Engineer: What is the target?

Analyst: Bacterial adenylosuccinate lyase, or possibly one domain of it. The site is mostly helical and rich in aromatic side chains and arginines, with some loop residues.

Engineer: The target sequence is MLHRHLNHQRYTLAAIDDAIARGRWGDWAELRQAALSDPVLLDKIERVCQARTADPYAQRYHFWRHYAQQHRASA

The starting design, a 91-residue minibinder, is MSEKERRERLKEVTREIIREEVQERAKDLGISEEEVVRSVLKTAMKVFRHVPLLAKEVSREARREAIRDMIGFLLDEYLDLVKAKRARAAQ

Predicted starting complex, target first:
Amino acid sequence: MLHRHLNHQRYTLAAIDDAIARGRWGDWAELRQAALSDPVLLDKIERVCQARTADPYAQRYHFWRHYAQQHRASA
Amino acid sequence: MSEKERRERLKEVTREIIREEVQERAKDLGISEEEVVRSVLKTAMKVFRHVPLLAKEVSREARREAIRDMIGFLLDEYLDLVKAKRARAAQ
């Protein structure tokens, strides 16, 4: 069973991008739970989203960018 | 259709989606459906100001699916807070 404080090592930038763009509730819930305890993962999420803002599917990336920024501000 | 009308339509669609998800995920939790829908909708509309849901390049179906995924996230977050609050009250 994975420890939550090691989740940034599990998520590559490509895996984060895949989860955001094609993930479902389970994938999004897993990413949210991992991000709650891992500021490195929040940074990776924001980086992925910033690279995708011109994409026609940018809605998901704008959502996750906002979430990551809000969560870091409250930390 | 004016921008105001598009935003009101967006709010209406969002409310419909929230109600569907609440009925599927929260009916057994003893929470008022109307309270959950109102609370999640308020949060969703604030978040949606930062998301280009009304961009004309996005199909209606893609928009609806993105809204559903975002609502699923926000509802999960809301329900987590409710459960945590209840756990503290029951200690």

How do they meet?

Analyst: All structures here are computed, and every verdict on binding is a prediction from a modelled interface, not a measurement. The binder's first helix reaches target Trp25, its second helix and the following loop lie along target Gln59, His62, Phe63 and His66, and its third helix crosses target Trp28, Arg32 and Phe63. Each round is compared with the parent sequence, the best design so far.

Engineer: The first round is Arg63Ile, in the binder's third helix, where the arginine only grazes target Gln59. Should the variant keep, gain or lose binding?

Analyst: It is predicted to gain a great deal, and becomes the parent sequence. Ile63 has no lasting target contact, but binder Pro52 now meets target Pro56. The benefit may be indirect, perhaps from removing a positive charge near an arginine-rich surface or settling the neighbouring loop.

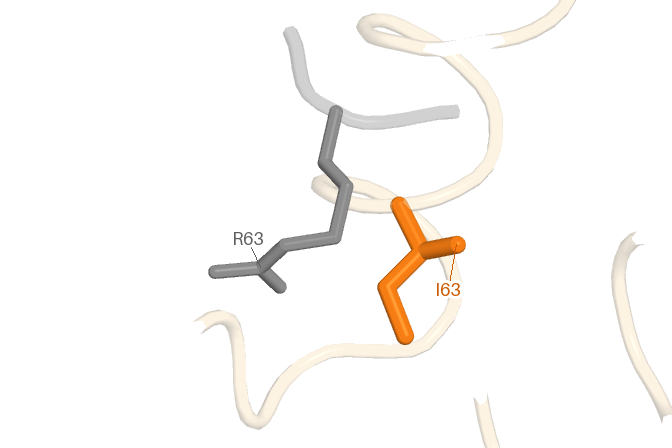
Arg63Ile, with no target residue near enough to draw; close-ups show old side chains in gray, new ones in orange and target residues in blue. Dashes in these pictures mark polar contacts in a single prediction; the text goes by what most predictions agree on, which may be fewer bonds.

Engineer: Binder Arg25, in the first helix, rests against target Trp25, which binder Gly72, in the third, just brushes. How would Arg25Ile with Gly72Phe change engagement?

Analyst: Predicted engagement weakens sharply, and no reliable pose emerges. Losing arginine's contact with the indole ring could matter, as could crowding from phenylalanine, but the two cannot be separated.

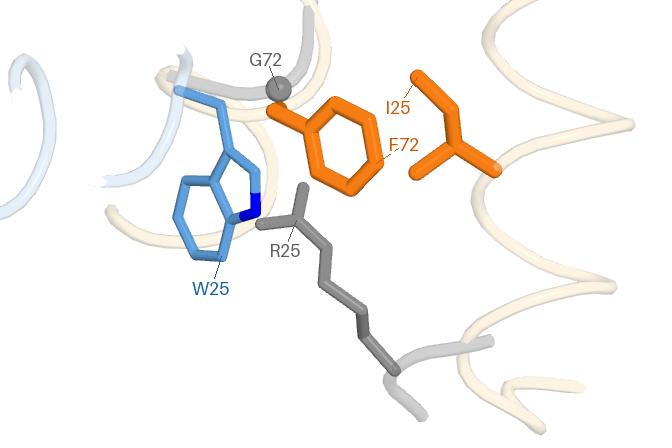
Arg25Ile and Gly72Phe, with target Trp25.

Engineer: Binder Leu54, in the loop, leans on target Gln59. What does Leu54Lys do to recognition?

Analyst: Recognition is predicted to suffer. Lysine only skims target Pro56, Tyr57 and Gln59, and binder Pro52 loses target Pro56. A flexible, charged side chain probably seats the loop less well than leucine.

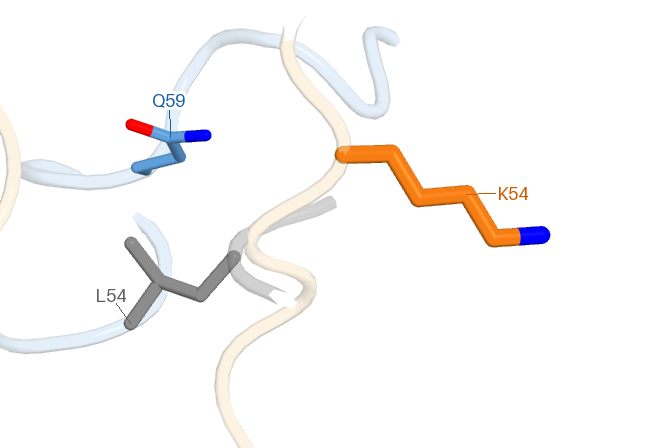
Leu54Lys, with target Gln59.

Engineer: Binder Glu77, in the third helix, lies against target Arg32. Is Glu77Gln likely to keep, gain or lose binding?

Analyst: It is likely to lose much of its binding. Glutamine still touches target Arg32, and binder Asp69 even gains a salt bridge to target Arg24. Since the shape hardly changes, the missing negative charge is the plausible cause.

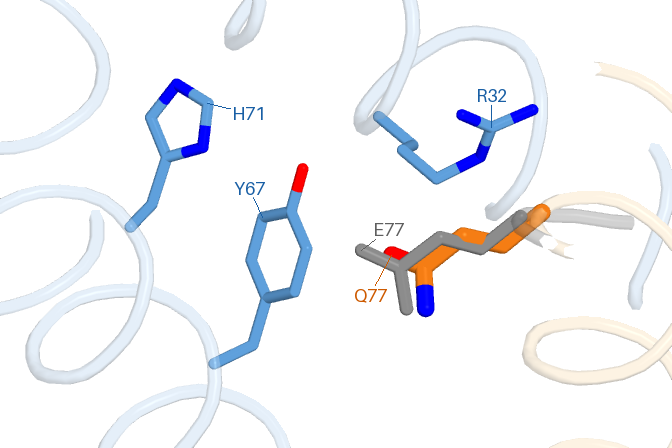
Glu77Gln, with target Arg32, Tyr67 and His71.

Engineer: Binder His50, in the second helix, sits against target His66. How does His50Trp affect engagement?

Analyst: Modelled engagement is far weaker, with no trustworthy placement of the binder. Tryptophan's fused rings may be too bulky here.

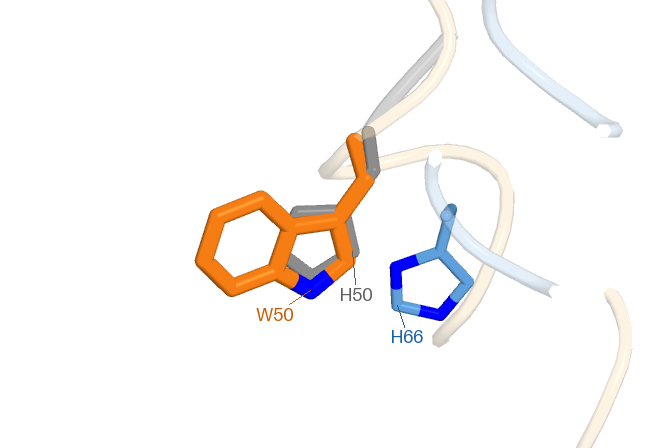
His50Trp, with target His66.

Engineer: In the binder's third helix, Phe73 nestles among target Trp28, Arg32, Phe63, Trp64 and Tyr67, and Glu77 adjoins target Arg32. What happens to recognition with Phe73Tyr and Glu77Ala?

Analyst: Predicted recognition suffers badly, and the pose becomes uncertain. A hydroxyl could be awkward in that aromatic pocket, but removing the charge at binder position 77 is already costly, so tyrosine cannot be singled out.

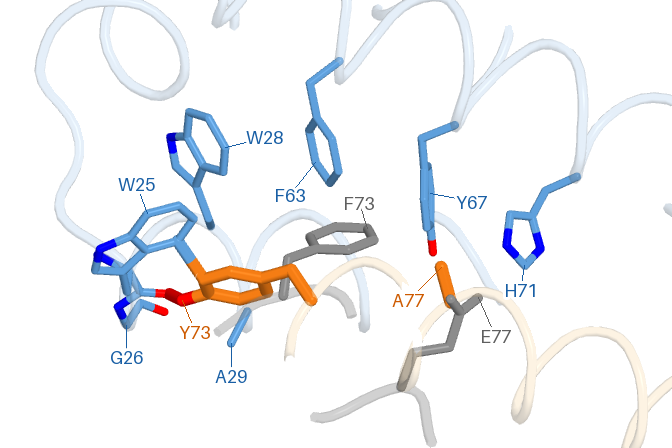
Phe73Tyr and Glu77Ala, with target residues including Trp28, Phe63, Tyr67 and His71.

Engineer: Binder Val47, in the second helix, contacts target Phe63 and His66. Does Val47Gln keep, gain or lose binding?

Analyst: It is expected to lose binding. Glutamine forms hydrogen bonds with target His66 and Gln70 but gives up target Phe63. Those bonds apparently do not repay the lost nonpolar contact.

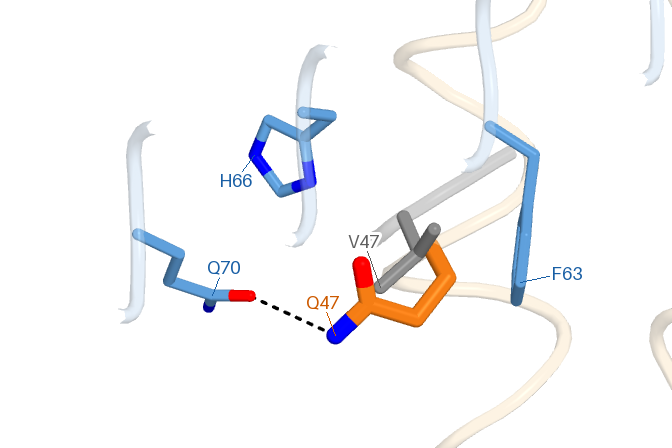
Val47Gln, with target Phe63, His66 and Gln70.

Engineer: Binder Asp69, in the third helix, touches target Trp28 and forms a salt bridge with target Arg60. How would Asp69Trp alter engagement?

Analyst: It weakens greatly in the prediction. Tryptophan spreads across target Gly23, Arg24, Trp25, Trp28 and Arg60, but cannot form the salt bridge. Charge pairing seems to matter more here than coverage.

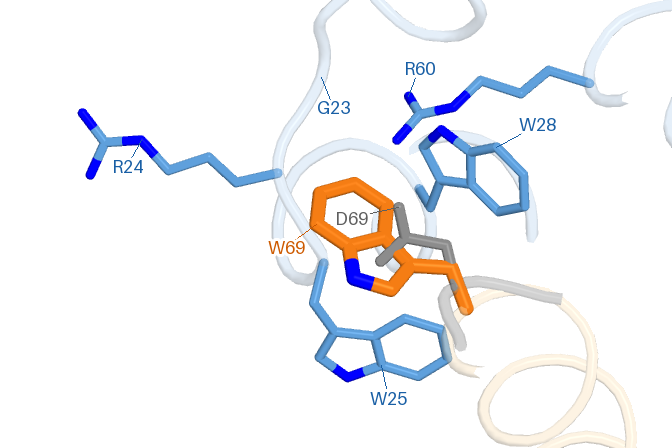
Asp69Trp, with target Gly23, Arg24, Trp25, Trp28 and Arg60.

Engineer: Binder Leu53, in the loop, covers target Pro56 and Tyr57. What is the effect of Leu53Gly on recognition?

Analyst: Predicted recognition is essentially the same, so the parent sequence stays. Glycine's backbone hydrogen-bonds to the backbone of target Pro56 and to target Gln59, which also gains a bond from binder Glu57. These may offset the missing side chain and binder Pro52's lost contact with target Pro56.

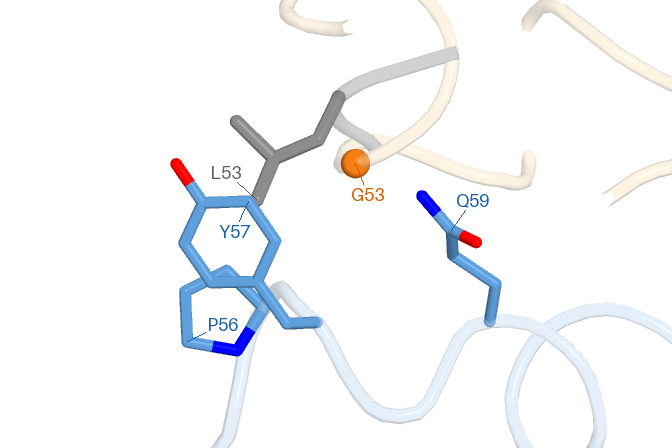
Leu53Gly, with target Pro56, Tyr57 and Gln59.

Engineer: Now Leu53Phe, at that same spot, comes with Ala66Thr in the binder's third helix, where alanine scarcely reaches target Gln59. Is binding kept, gained or lost?

Analyst: A gain is predicted, and both changes enter the parent sequence. Phe53 retains target Pro56 and Tyr57, Thr66 meets target Arg60, and the backbone of binder Pro52 gains a hydrogen bond to target Gln59. The fit may be closer, though neither change can claim the credit alone.

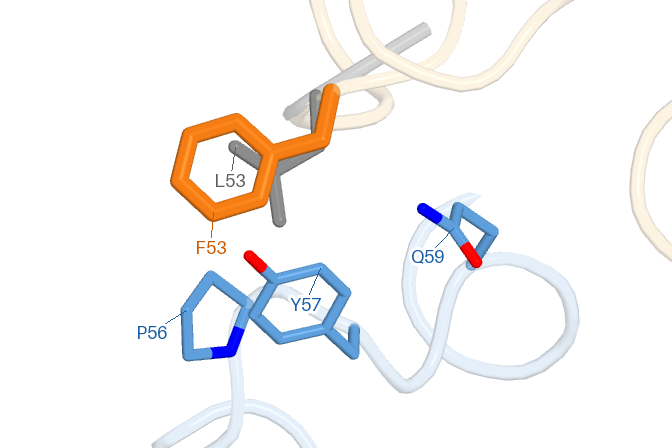
Leu53Phe, with target Pro56, Tyr57 and Gln59.

Engineer: Binder Arg25 lies on target Trp25, and binder Glu57, in the loop, on target Tyr57. How would Arg25Gln with Glu57Thr change engagement?

Analyst: Computed engagement falls steeply, leaving no dependable pose. Both variants lacking binder Arg25 fare badly, consistent with a useful cation-to-ring attraction, but each carries a second change that could be responsible.

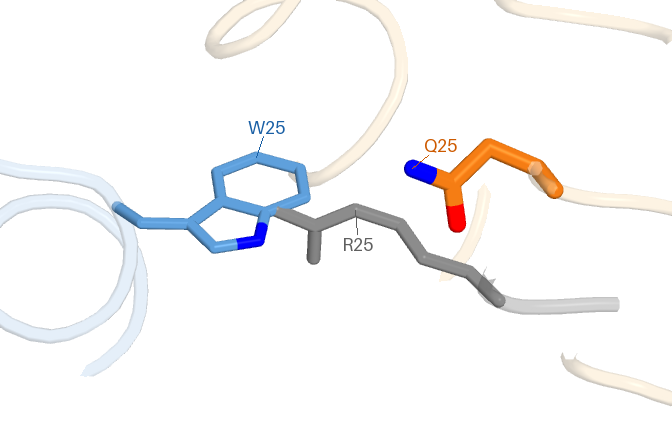
Arg25Gln, with target Trp25.

Engineer: In the binder's third helix, Ile71 has no persistent target contact, while Glu77 now lightly touches target Arg32, Tyr67 and His71. What do Ile71Val and Glu77Ile do to recognition?

Analyst: It is predicted to suffer severely, and the binder cannot be placed with confidence. Valine might loosen the binder's own packing, but the charge lost at position 77 is the stronger suspect.

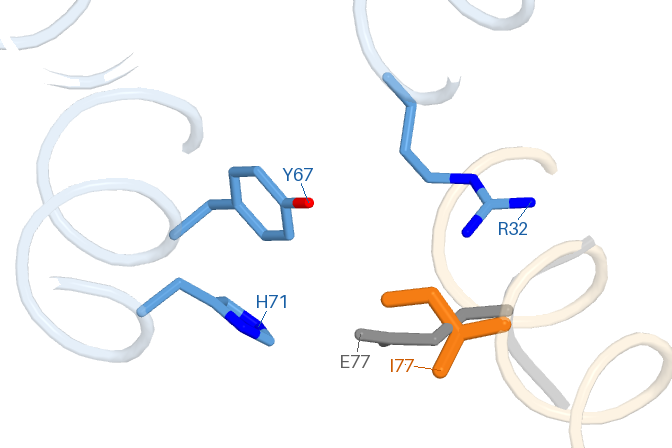
Glu77Ile, with target Arg32, Tyr67 and His71.

Engineer: On that same helix, binder Thr66 meets target Arg60 and binder Leu74 meets target Phe63. Should Thr66Met with Leu74Phe keep, gain or lose binding?

Analyst: A heavy loss is expected, with no convincing pose. Both replacements are larger, so either or both might crowd the interface.

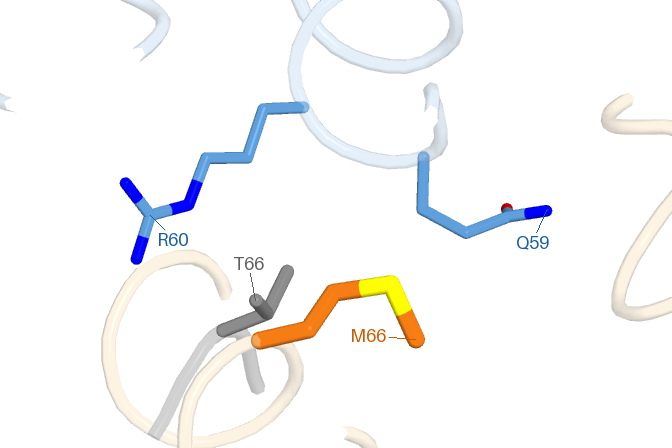
Thr66Met, with target Gln59 and Arg60.

Engineer: What about Glu77Ile alone, replacing the binder glutamate that brushes target Arg32, Tyr67 and His71? How does engagement respond?

Analyst: Predicted engagement is much weaker, and the pose is again unresolved. This change suffices without Ile71Val, whose own effect stays unknown. Every variant lacking the glutamate does poorly, suggesting that its charge near target Arg32 matters despite the light contact.

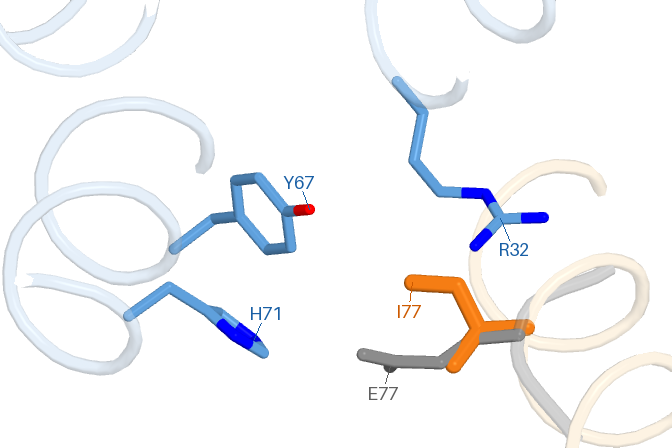
Glu77Ile, with target Arg32, Tyr67 and His71.

Engineer: Binder Leu75, in the third helix, makes no regular contact with the target. What does Leu75Val mean for recognition?

Analyst: Recognition declines in the prediction. Valine also stays off the target, yet binder Arg25 loses target Trp25 and binder Leu54 loses target Gln59, while binder Met70 picks up target Arg60. Valine is shorter and less suited to helices, so it may shift the binder's fold.

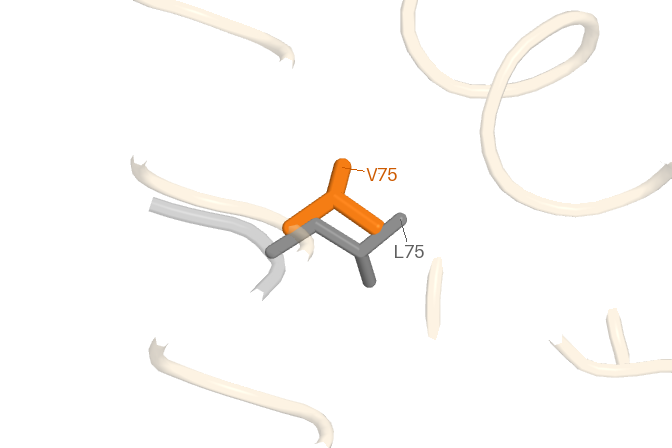
Leu75Val, with no target residue close enough to draw.

Engineer: Back at binder His50, which rests on target His66, would His50Tyr keep, gain or lose binding?

Analyst: It is likely to keep it, and the parent sequence is unchanged. Tyrosine holds the same contact. Given the tryptophan result, this position seems to accept a single ring but not a fused pair.

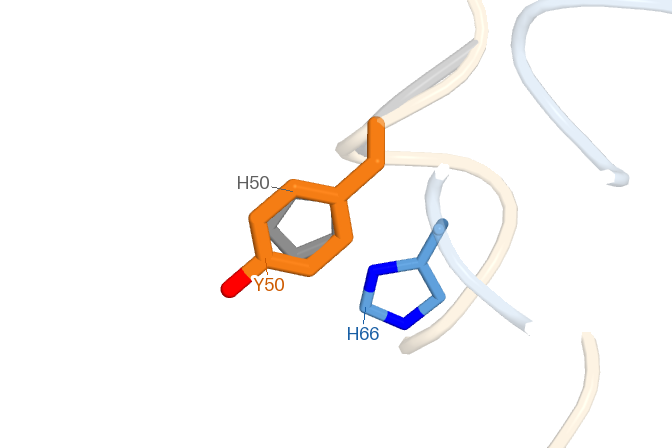
His50Tyr, with target His66.

Engineer: Binder Val47 sits against target Phe63 and His66. How would Val47Tyr change engagement?

Analyst: Modelled engagement stays about level, so valine remains. Tyrosine keeps both contacts and adds target Tyr67, while binder Asp69 reaches target Arg24 and binder Glu77 settles against target Arg32. The additions bring no clear benefit. Keeping contact with target Phe63, which glutamine loses, may be what counts.

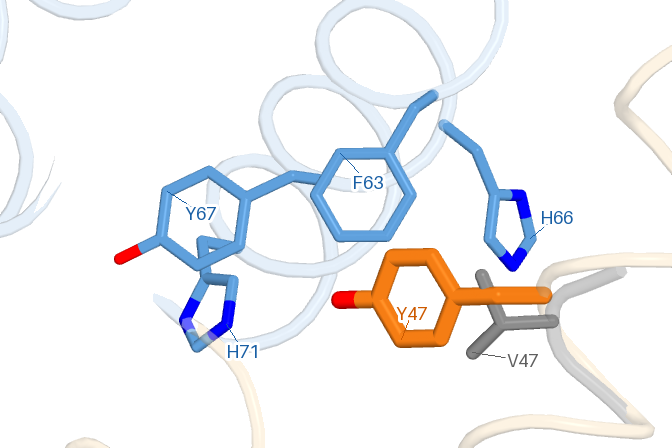
Val47Tyr, with target Phe63, His66, Tyr67 and His71.

Engineer: Binder Met70, in the third helix, lies against target Trp28 and Phe63. How does Met70Arg affect recognition?

Analyst: Predicted recognition is far worse, and no credible pose is found. Arginine would probably bury a positive charge in a hydrophobic patch, close to target Arg60.

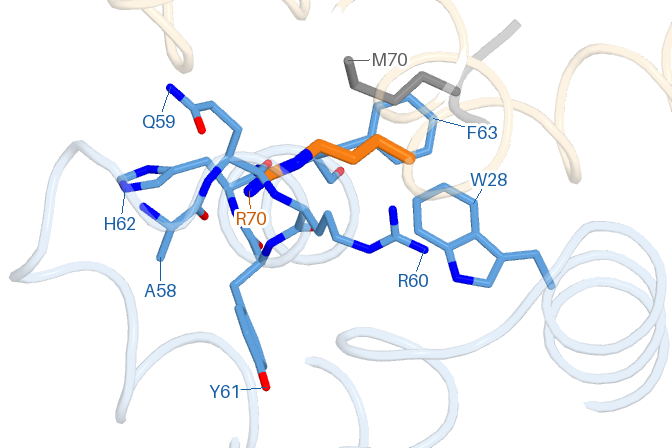
Met70Arg, with target residues including Trp28, Gln59, Arg60 and Phe63.

Engineer: Binder Phe53, in the loop, covers target Pro56 and Tyr57. Is Phe53Gln expected to keep, gain or lose binding?

Analyst: It is expected to keep it, and the parent sequence stands. Glutamine touches the same residues, so the ring appears dispensable. That hints that Ala66Thr contributes to the earlier paired gain, though no variant tests it alone.

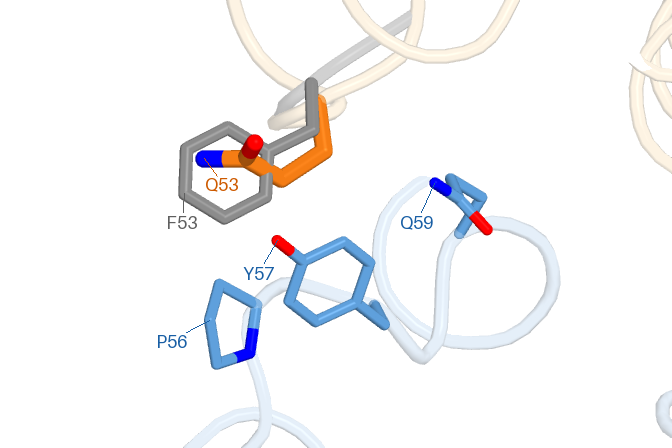
Phe53Gln, with target Pro56, Tyr57 and Gln59.

Engineer: Which design is best overall?

Analyst: The one carrying Arg63Ile, Leu53Phe and Ala66Thr, which has a confidently modelled interface and is predicted to bind far better than the start. Its sequence is MSEKERRERLKEVTREIIREEVQERAKDLGISEEEVVRSVLKTAMKVFRHVPFLAKEVSREAIRETIRDMIGFLLDEYLDLVKAKRARAAQ

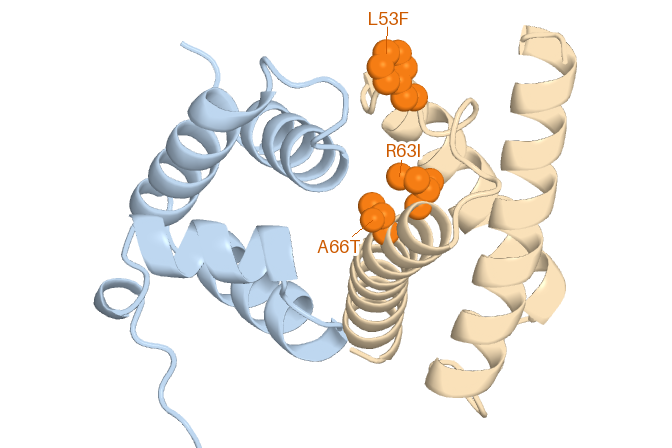
The final complex, with the target in pale blue, the binder in pale orange and the side chains that differ from the start as orange spheres.

Engineer: So what does this target want from a binder?

Analyst: The predictions favor nonpolar side chains over target Trp28 and Phe63, supplied by binder Met70, Phe73 and Leu74, although of these only Met70 is tested alone. Around them they favor acids facing the target's arginines: binder Asp69 at Arg60 and Glu77 near Arg32. Binder Asp80 also pairs with target Arg32, but is untested.

Along target Phe63 and His66, the predictions favor valine or tyrosine at binder position 47 and histidine or tyrosine at 50. In the binder's loop, position 53 is tolerant, while 54 prefers leucine to lysine. Binder Arg25 and Thr66 look worth keeping, on evidence from paired changes only, and Ile63 and Leu75 seem to help indirectly.

The changes to avoid, by these predictions, are removing the acid at binder position 69 or 77, putting a positive charge into the hydrophobic patch, forcing tryptophan against target His66, and trading contact with target Phe63 for hydrogen bonds.